# Reshaping a nanobody against a cupin protein

The surface our nanobody covers is mostly loop, rich in proline and dotted with charges, with a few strand residues alongside. It belongs to a quercetin dioxygenase-like cupin family protein from Actinomycetes.

Here is the target, possibly one domain of that protein: MQIVRAAERRTSTTPNATMTTLASPTLGGAQSSLWLVEMPAGIRGPEHSFAGEIVWSLTAGSGIVRVGEVESPLEAGDTVVIPAGELRQFTAGSTGFSGVVTVREGEAFLGDGSSAGVPPWVA

And here is the starting nanobody: QVQLVESGGGLVQAGGSLRLSCAASGIRFRLYLMAWYRQDPGKQRALVARIKSDGFADYDDSVKGRFTISRDNAKNTVHLQMNSLKPEDTAVYYCNAANQFRPEDYWGQGTQVTVSS

The two are predicted to dock like this:
Amino acid sequence: MQIVRAAERRTSTTPNATMTTLASPTLGGAQSSLWLVEMPAGIRGPEHSFAGEIVWSLTAGSGIVRVGEVESPLEAGDTVVIPAGELRQFTAGSTGFSGVVTVREGEAFLGDGSSAGVPPWVA
Amino acid sequence: QVQLVESGGGLVQAGGSLRLSCAASGIRFRLYLMAWYRQDPGKQRALVARIKSDGFADYDDSVKGRFTISRDNAKNTVHLQMNSLKPEDTAVYYCNAANQFRPEDYWGQGTQVTVSS
């Protein structure tokens, strides 16, 4: 077994969010990637998909997930399961949101099908 | 290598208009949030406007209704249409490209905008 200590966590920041990697292929040798996400109030993230199924569980705040033309509200305690390859877009509510996220096949794709690679918080 | 090349700055009278352009090369443009920042002497750069790859735009309150940011993903360009210019809009304006999928950004060299009364 492998233990990832809190001091070993990797933090990545983009204009949309701060991600803290808890475990991944390069952090603890996990097959799945696991990270915390914190999105500031009102931030609209990019529309994208992952090669694998992705699970988002909100731990604080609120937001919206958009798939196609359908927007679904999310609150703390909610969990969303997004199929492999499904495009989605998250928007944080007025108080922002925090969550824990996991994916197994972590290559990201844009809406035109082009690859964005494996983000460093997933790798 | 990544390059962001600004153009369109200059001297203009109050009430006039300018259109700033930024041409990006060496990046996969659709991955980036594009923005314009301004810098006054002795101050930190401040956000003026930013635009996501899907066209969603945000503006500083001081420029809402006067400035419009736009991007052309096919040409790898971003623009700032600056209307109803005021002397307080005088600054060096910088193009910024921030990757949405990794912690990485780039800056242009800046272009001077001077608004005379």

Numbering runs sequentially along each chain, without an antibody scheme. Every structure and outcome is a model's estimate, and nothing has been measured.

At the outset, the binder's CDR1 reaches target L110, D112, S115 and A116, while CDR2 gathers around target R44. CDR3 runs from target P15 and N16 across P46 and H48 to P120. Each candidate adds swaps to the template, our best design so far, and replaces it only by doing better. Target residues are labelled as such, and all others are the binder's.

## K52→E + S53→G + F56→Y

This CDR2 set is predicted to outperform the starting template. K52 hydrogen-bonds to target N16 and the backbone of target R44, but places a positive charge beside that arginine. E52 trades those bonds for a salt bridge to it, so relief of repulsion is a plausible gain. Y56 lies against the same arginine, as F56 does, and position 53 makes no steady contact either way. We can't divide the credit, and all three swaps enter the template.

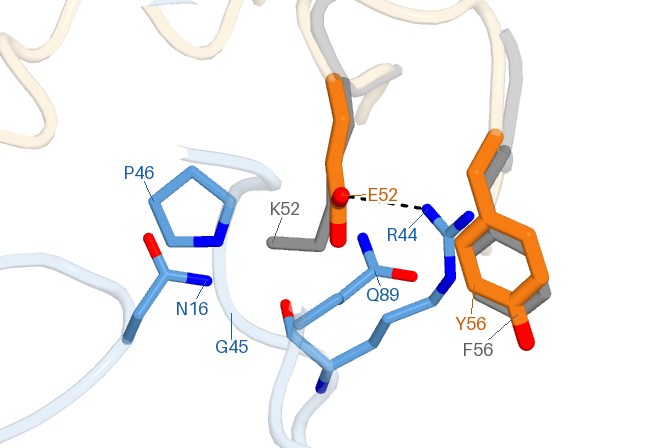
K52→E and F56→Y near target N16, R44 and Q89, with old side chains gray, new ones orange and target residues blue. Dashes in these pictures mark polar contacts in a single prediction; the text goes by what most predictions agree on, which may be fewer bonds.

## D54→E + Q100→E + D105→E

This form is expected to grip the target about as tightly as the template, which stays. In CDR2, the longer E54 loses the salt bridge to target R44 and only grazes target G111. In CDR3, E100 has glutamine's shape and keeps both the hydrogen bond to target N16 and the contact with target P46. Position 105 has no steady partner before or after. That salt bridge seems dispensable here.

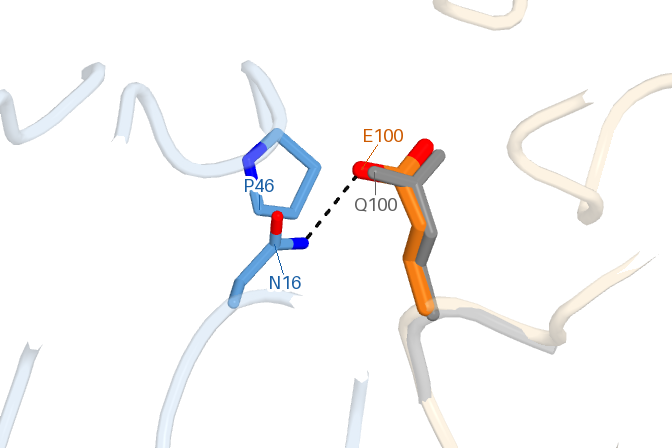
Q100→E beside target N16 and P46.

## R50→M + Y56→F + R102→I

According to the model, these swaps greatly decrease binding. R50 in CDR2 brushes the target around P15 and R44, whereas M50 holds no contact. F56 still rests on target R44. In CDR3, I102 keeps target P120 but cannot supply arginine's hydrogen bond to the backbone of target V118. Losing either arginine's long polar reach could be responsible.

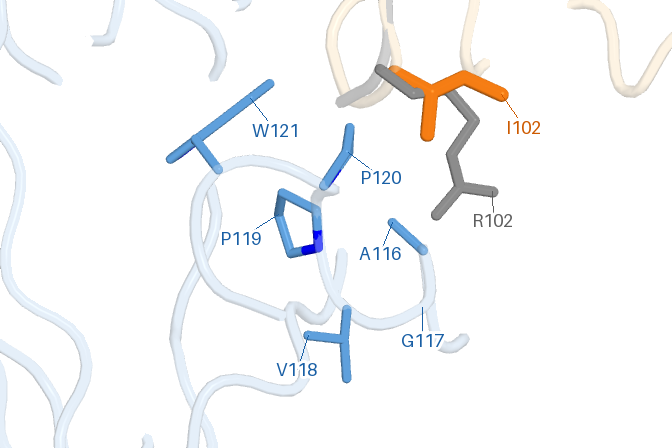
R102→I beside target V118 and P120.

## L31→Y + F101→Y

This pair is predicted to underperform the template. In CDR1, Y31 gains hydrogen bonds to target D112 but leaves target A116, and R28 loses its bond to the backbone of target S115. F101 in CDR3 sits among target P46, H48, A108, L110 and A116, and Y101 drops the alanine at 108. A hydroxyl may suit this largely nonpolar hollow poorly. Notice that new hydrogen bonds don't guarantee progress.

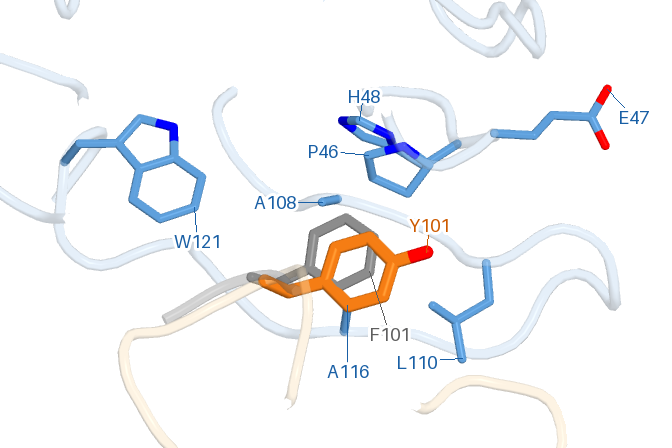
F101→Y among target P46, H48, A108, L110 and A116.

## A98→L + N99→Q

With these CDR3 swaps, the modelled grip is far weaker. L98 still meets target P15, Q99 skims target T14 and P15 as N99 does, and P103 slips off target S12. Larger side chains might crowd the loop, but the contacts don't explain so large a drop.

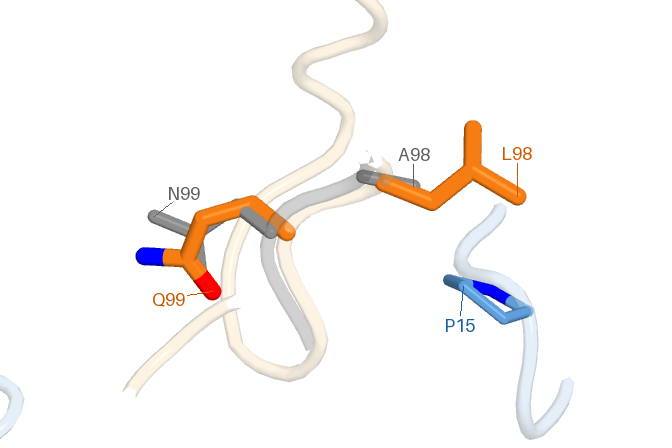
A98→L and N99→Q beside target P15.

## R28→M + L31→I + Q100→N

The model has binding decrease here. In CDR1, M28 gives up the hydrogen bond to the backbone of target S115, and I31, branched nearer its own backbone, keeps target L110 but misses A116. The shorter N100 retains glutamine's partners, while E52 exchanges its salt bridge for a hydrogen bond to target N16. A looser CDR1 is one reasonable reading.

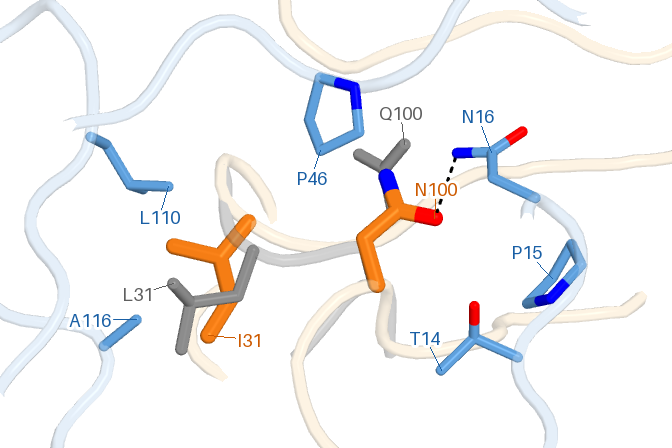
Q100→N and L31→I near target N16, P46, L110 and A116.

## D54→E + Y56→W

This candidate is predicted to roughly match the template, so it isn't adopted. E54 ends up near the like charge of target E47, and both it and E52 lose their salt bridges to target R44. W56 still lies against that arginine. Its broader ring may compensate, or those bridges may contribute little.

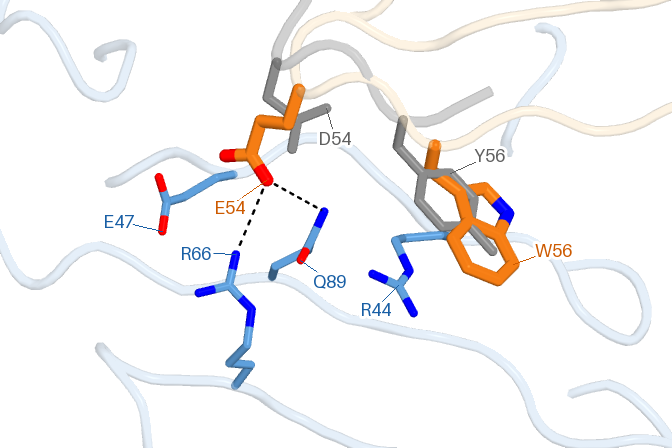
D54→E and Y56→W near target R44 and E47.

## L31→T + A98→R

This form is expected to hold the target less tightly. The smaller, more polar T31 keeps target A116 but loses L110, where leucine spans both. R98 meets target P15 just as alanine does, adding bulk and charge without finding a new partner. Either could cost something.

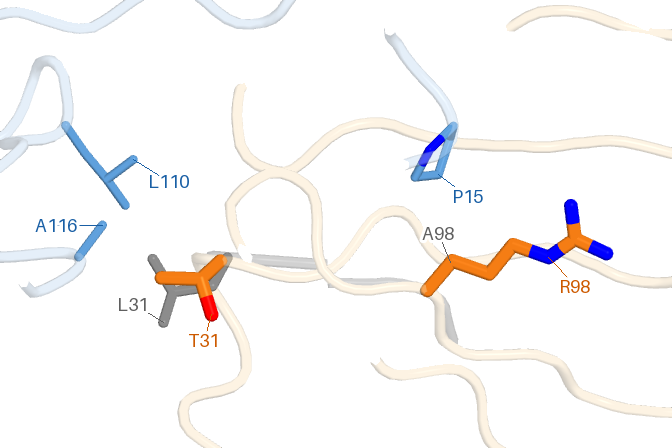
L31→T and A98→R near target P15, L110 and A116.

## R50→I + Q100→N

In the model, these swaps reduce binding. I50 loses arginine's light touch on the target. N100 stays against target P46 but now bonds to the backbone of target N16, and L31 comes away from target A116. The shorter amide may shift how the binder sits, though we can't separate that from losing R50.

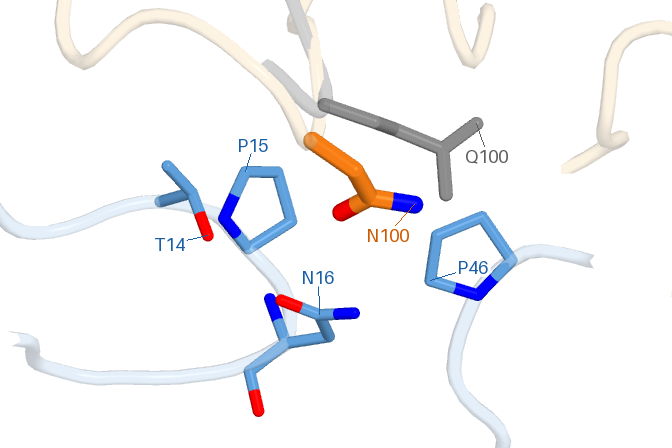
Q100→N beside target N16 and P46.

## L33→F + Q100→R + F101→Y

This set is predicted to fall far below the template. The model finds no reliable placement, so we have no new contacts to read. In the template, L33 of CDR1 touches target P15, Q100 bonds to target N16, and F101 fills its hollow. Enlarging all three may overfill the interface.

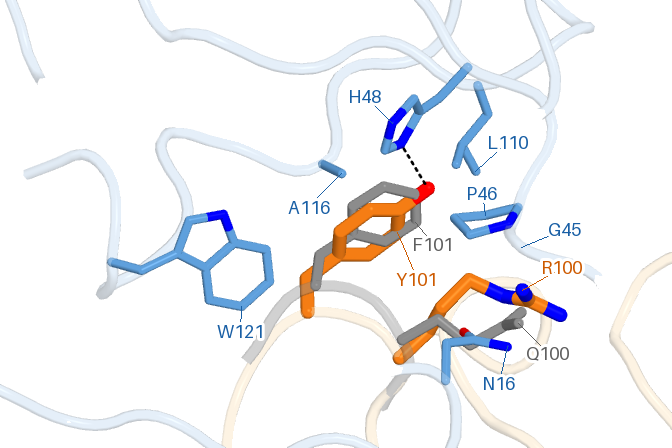
F101→Y and Q100→R near target N16, P46, H48 and L110.

## Y56→Q + R102→V

The computed grip of this form is weaker. Q56 hydrogen-bonds to target R44 and Q89, and D58 takes over from D54 in a salt bridge to that arginine. V102 touches target P120 but loses the bond to the backbone of target V118. The new polar contacts apparently don't repay the loss of the ring, of R102, or of both.

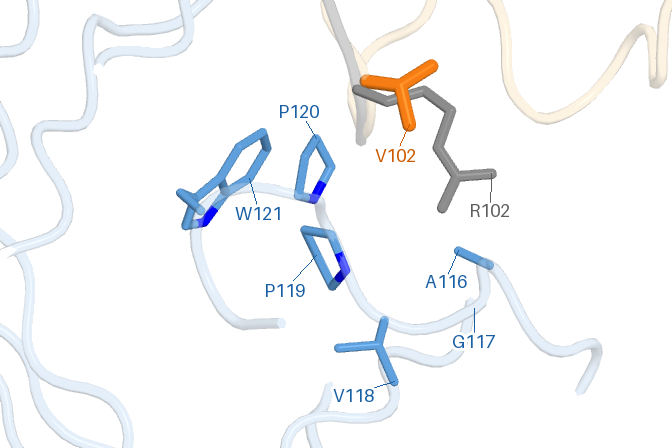
R102→V beside target V118 and P120.

## R30→W + N99→R

According to the model, this pair sharply decreases binding, and the complex has no dependable arrangement. Tryptophan cannot replace the salt bridge from R30 in CDR1 to target D112. Arginine at 99 brings bulk where asparagine only skims target T14 and P15. Both are plausible causes.

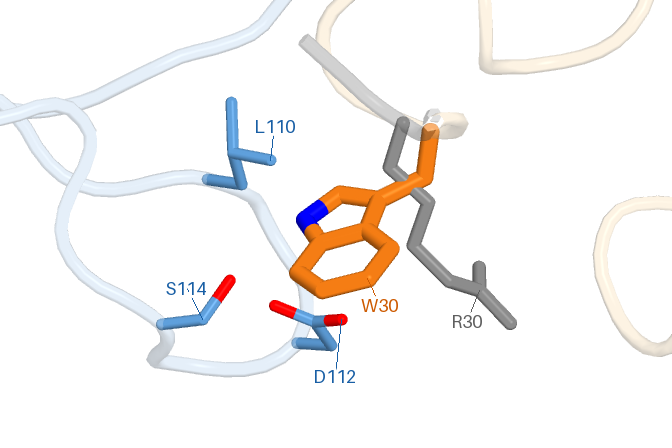
R30→W near target L110 and D112, with the variant laid onto the earlier design's pose.

## R30→K + E52→N

This pair is predicted to outperform the template. K30 preserves the positive charge and the salt bridge to target D112. The neutral N52 only brushes target R44 and G45, and both it and D54 are left without salt bridges to the arginine. Instead, R50 hydrogen-bonds to the backbone of target P15, and D54 to target Q89. CDR2 may simply settle better this way. Both swaps join the template.

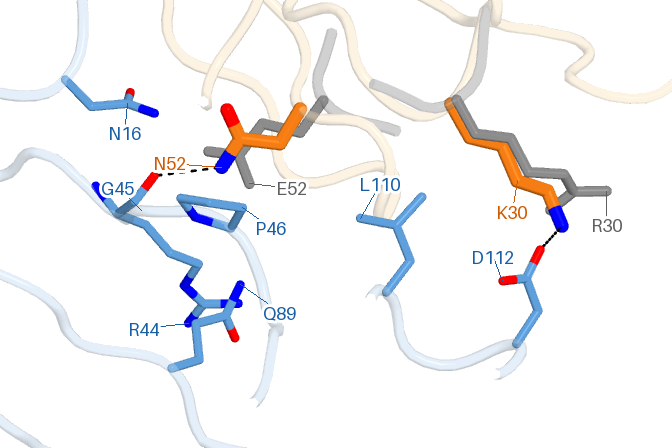
E52→N and R30→K near target R44, G45 and D112.

## L31→F + R102→Y + P103→I

This form is expected to grip far less tightly than the updated template. F31 keeps leucine's partners and adds target S115. Y102 stays on target P120 and bonds to the backbone of target A116, while I103 moves from target P120 to S12. The contacts don't account for the loss, although removing proline's rigid ring might loosen CDR3.

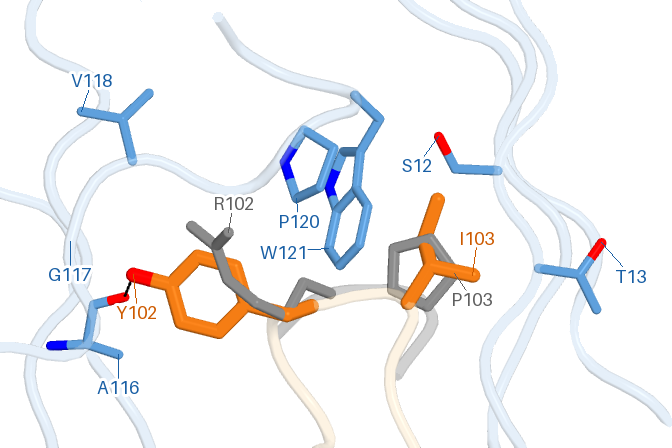
R102→Y and P103→I near target S12, A116 and P120.

## R50→S + N52→E + D54→Y

Modelled binding drops steeply with these CDR2 swaps. Serine appears too short to reach target P15 and N16, to which R50 now hydrogen-bonds. E52 touches target R44 without a salt bridge, and Y54 leaves target Q89 for the backbone of target G111. Dismantling this polar network probably explains the result.

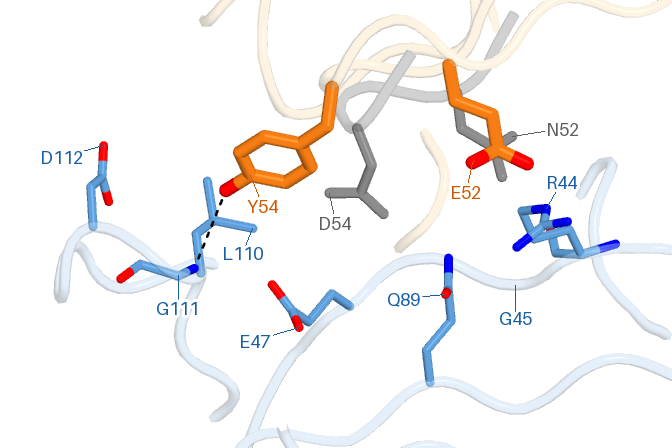
D54→Y and N52→E near target R44, Q89 and G111.

## L33→I + D54→N + F101→I

This set is predicted to trail the template badly, with no trustworthy placement on the target. L33 only grazes target N16 in the template, and asparagine could in principle keep the bond from position 54 to target Q89. That casts suspicion on I101, which lacks phenylalanine's broad face, but doesn't isolate it.

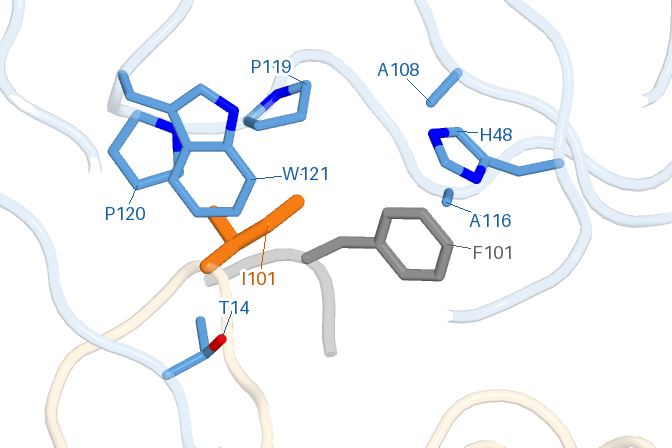
F101→I near target H48, A108 and A116, with the variant laid onto the earlier design's pose.

## Y56→S + A98→S + F101→V

This form's predicted grip is far weaker, and its position on the target is uncertain. The swaps remove the ring lying on target R44, put a hydroxyl where alanine meets target P15, and shrink the side chain in the hollow. We may be losing too much nonpolar packing.

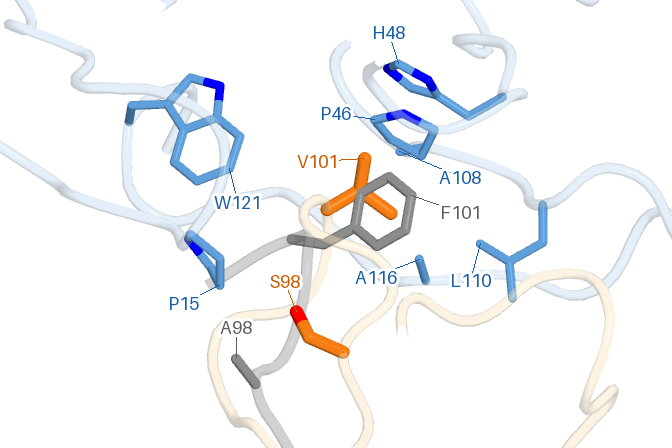
F101→V and A98→S near target P15, P46, H48 and L110.

## K30→N + R50→V + R102→F

According to the model, these swaps greatly weaken binding. N30 loses the salt bridge to target D112, and V50 loses the hydrogen bonds to target P15 and N16. F102 still rests on target P120. The missing polar anchors are the likeliest explanation.

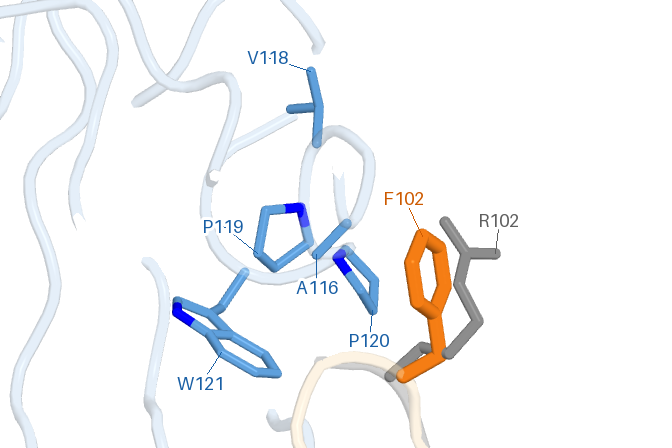
R102→F beside target P120.

## What this target wants

The best design overall carries R30→K + K52→N + S53→G + F56→Y. It is predicted to bind far better than the start, with a confidently modelled interface.

Here is its sequence: QVQLVESGGGLVQAGGSLRLSCAASGIRFKLYLMAWYRQDPGKQRALVARINGDGYADYDDSVKGRFTISRDNAKNTVHLQMNSLKPEDTAVYYCNAANQFRPEDYWGQGTQVTVSS

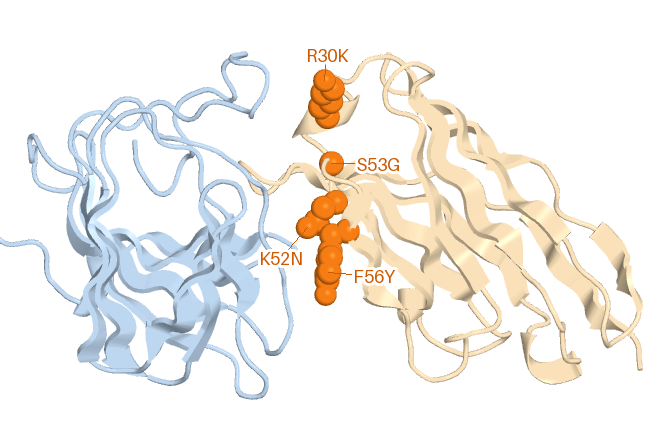
The whole final complex, with the target pale blue, the binder pale orange and side chains that differ from the start as orange spheres.

Since swaps always come in groups, lessons about single positions are inferences. In CDR3, the predictions favor F101 in the hollow of target P46, H48, A108, L110 and A116. They favor a small A98 against target P15, a glutamine-length side chain at 100 for target N16, and R102 and P103 against target P120.

In CDR1, they favor R28 bonding to target S114 and S115, a positive charge at 30 for target D112, and leucine at 31 spanning target L110 and A116. In CDR2, they favor R50 reaching target P15 and N16, a neutral asparagine at 52, D54 for target Q89, and an aromatic ring at 56 against target R44.

They discourage lysine at 52 beside that arginine, extra bulk at 98 or 99, and replacing L31, R50, F101 or R102. They also caution against chasing extra hydrogen bonds or salt bridges at the expense of side chains that already fit.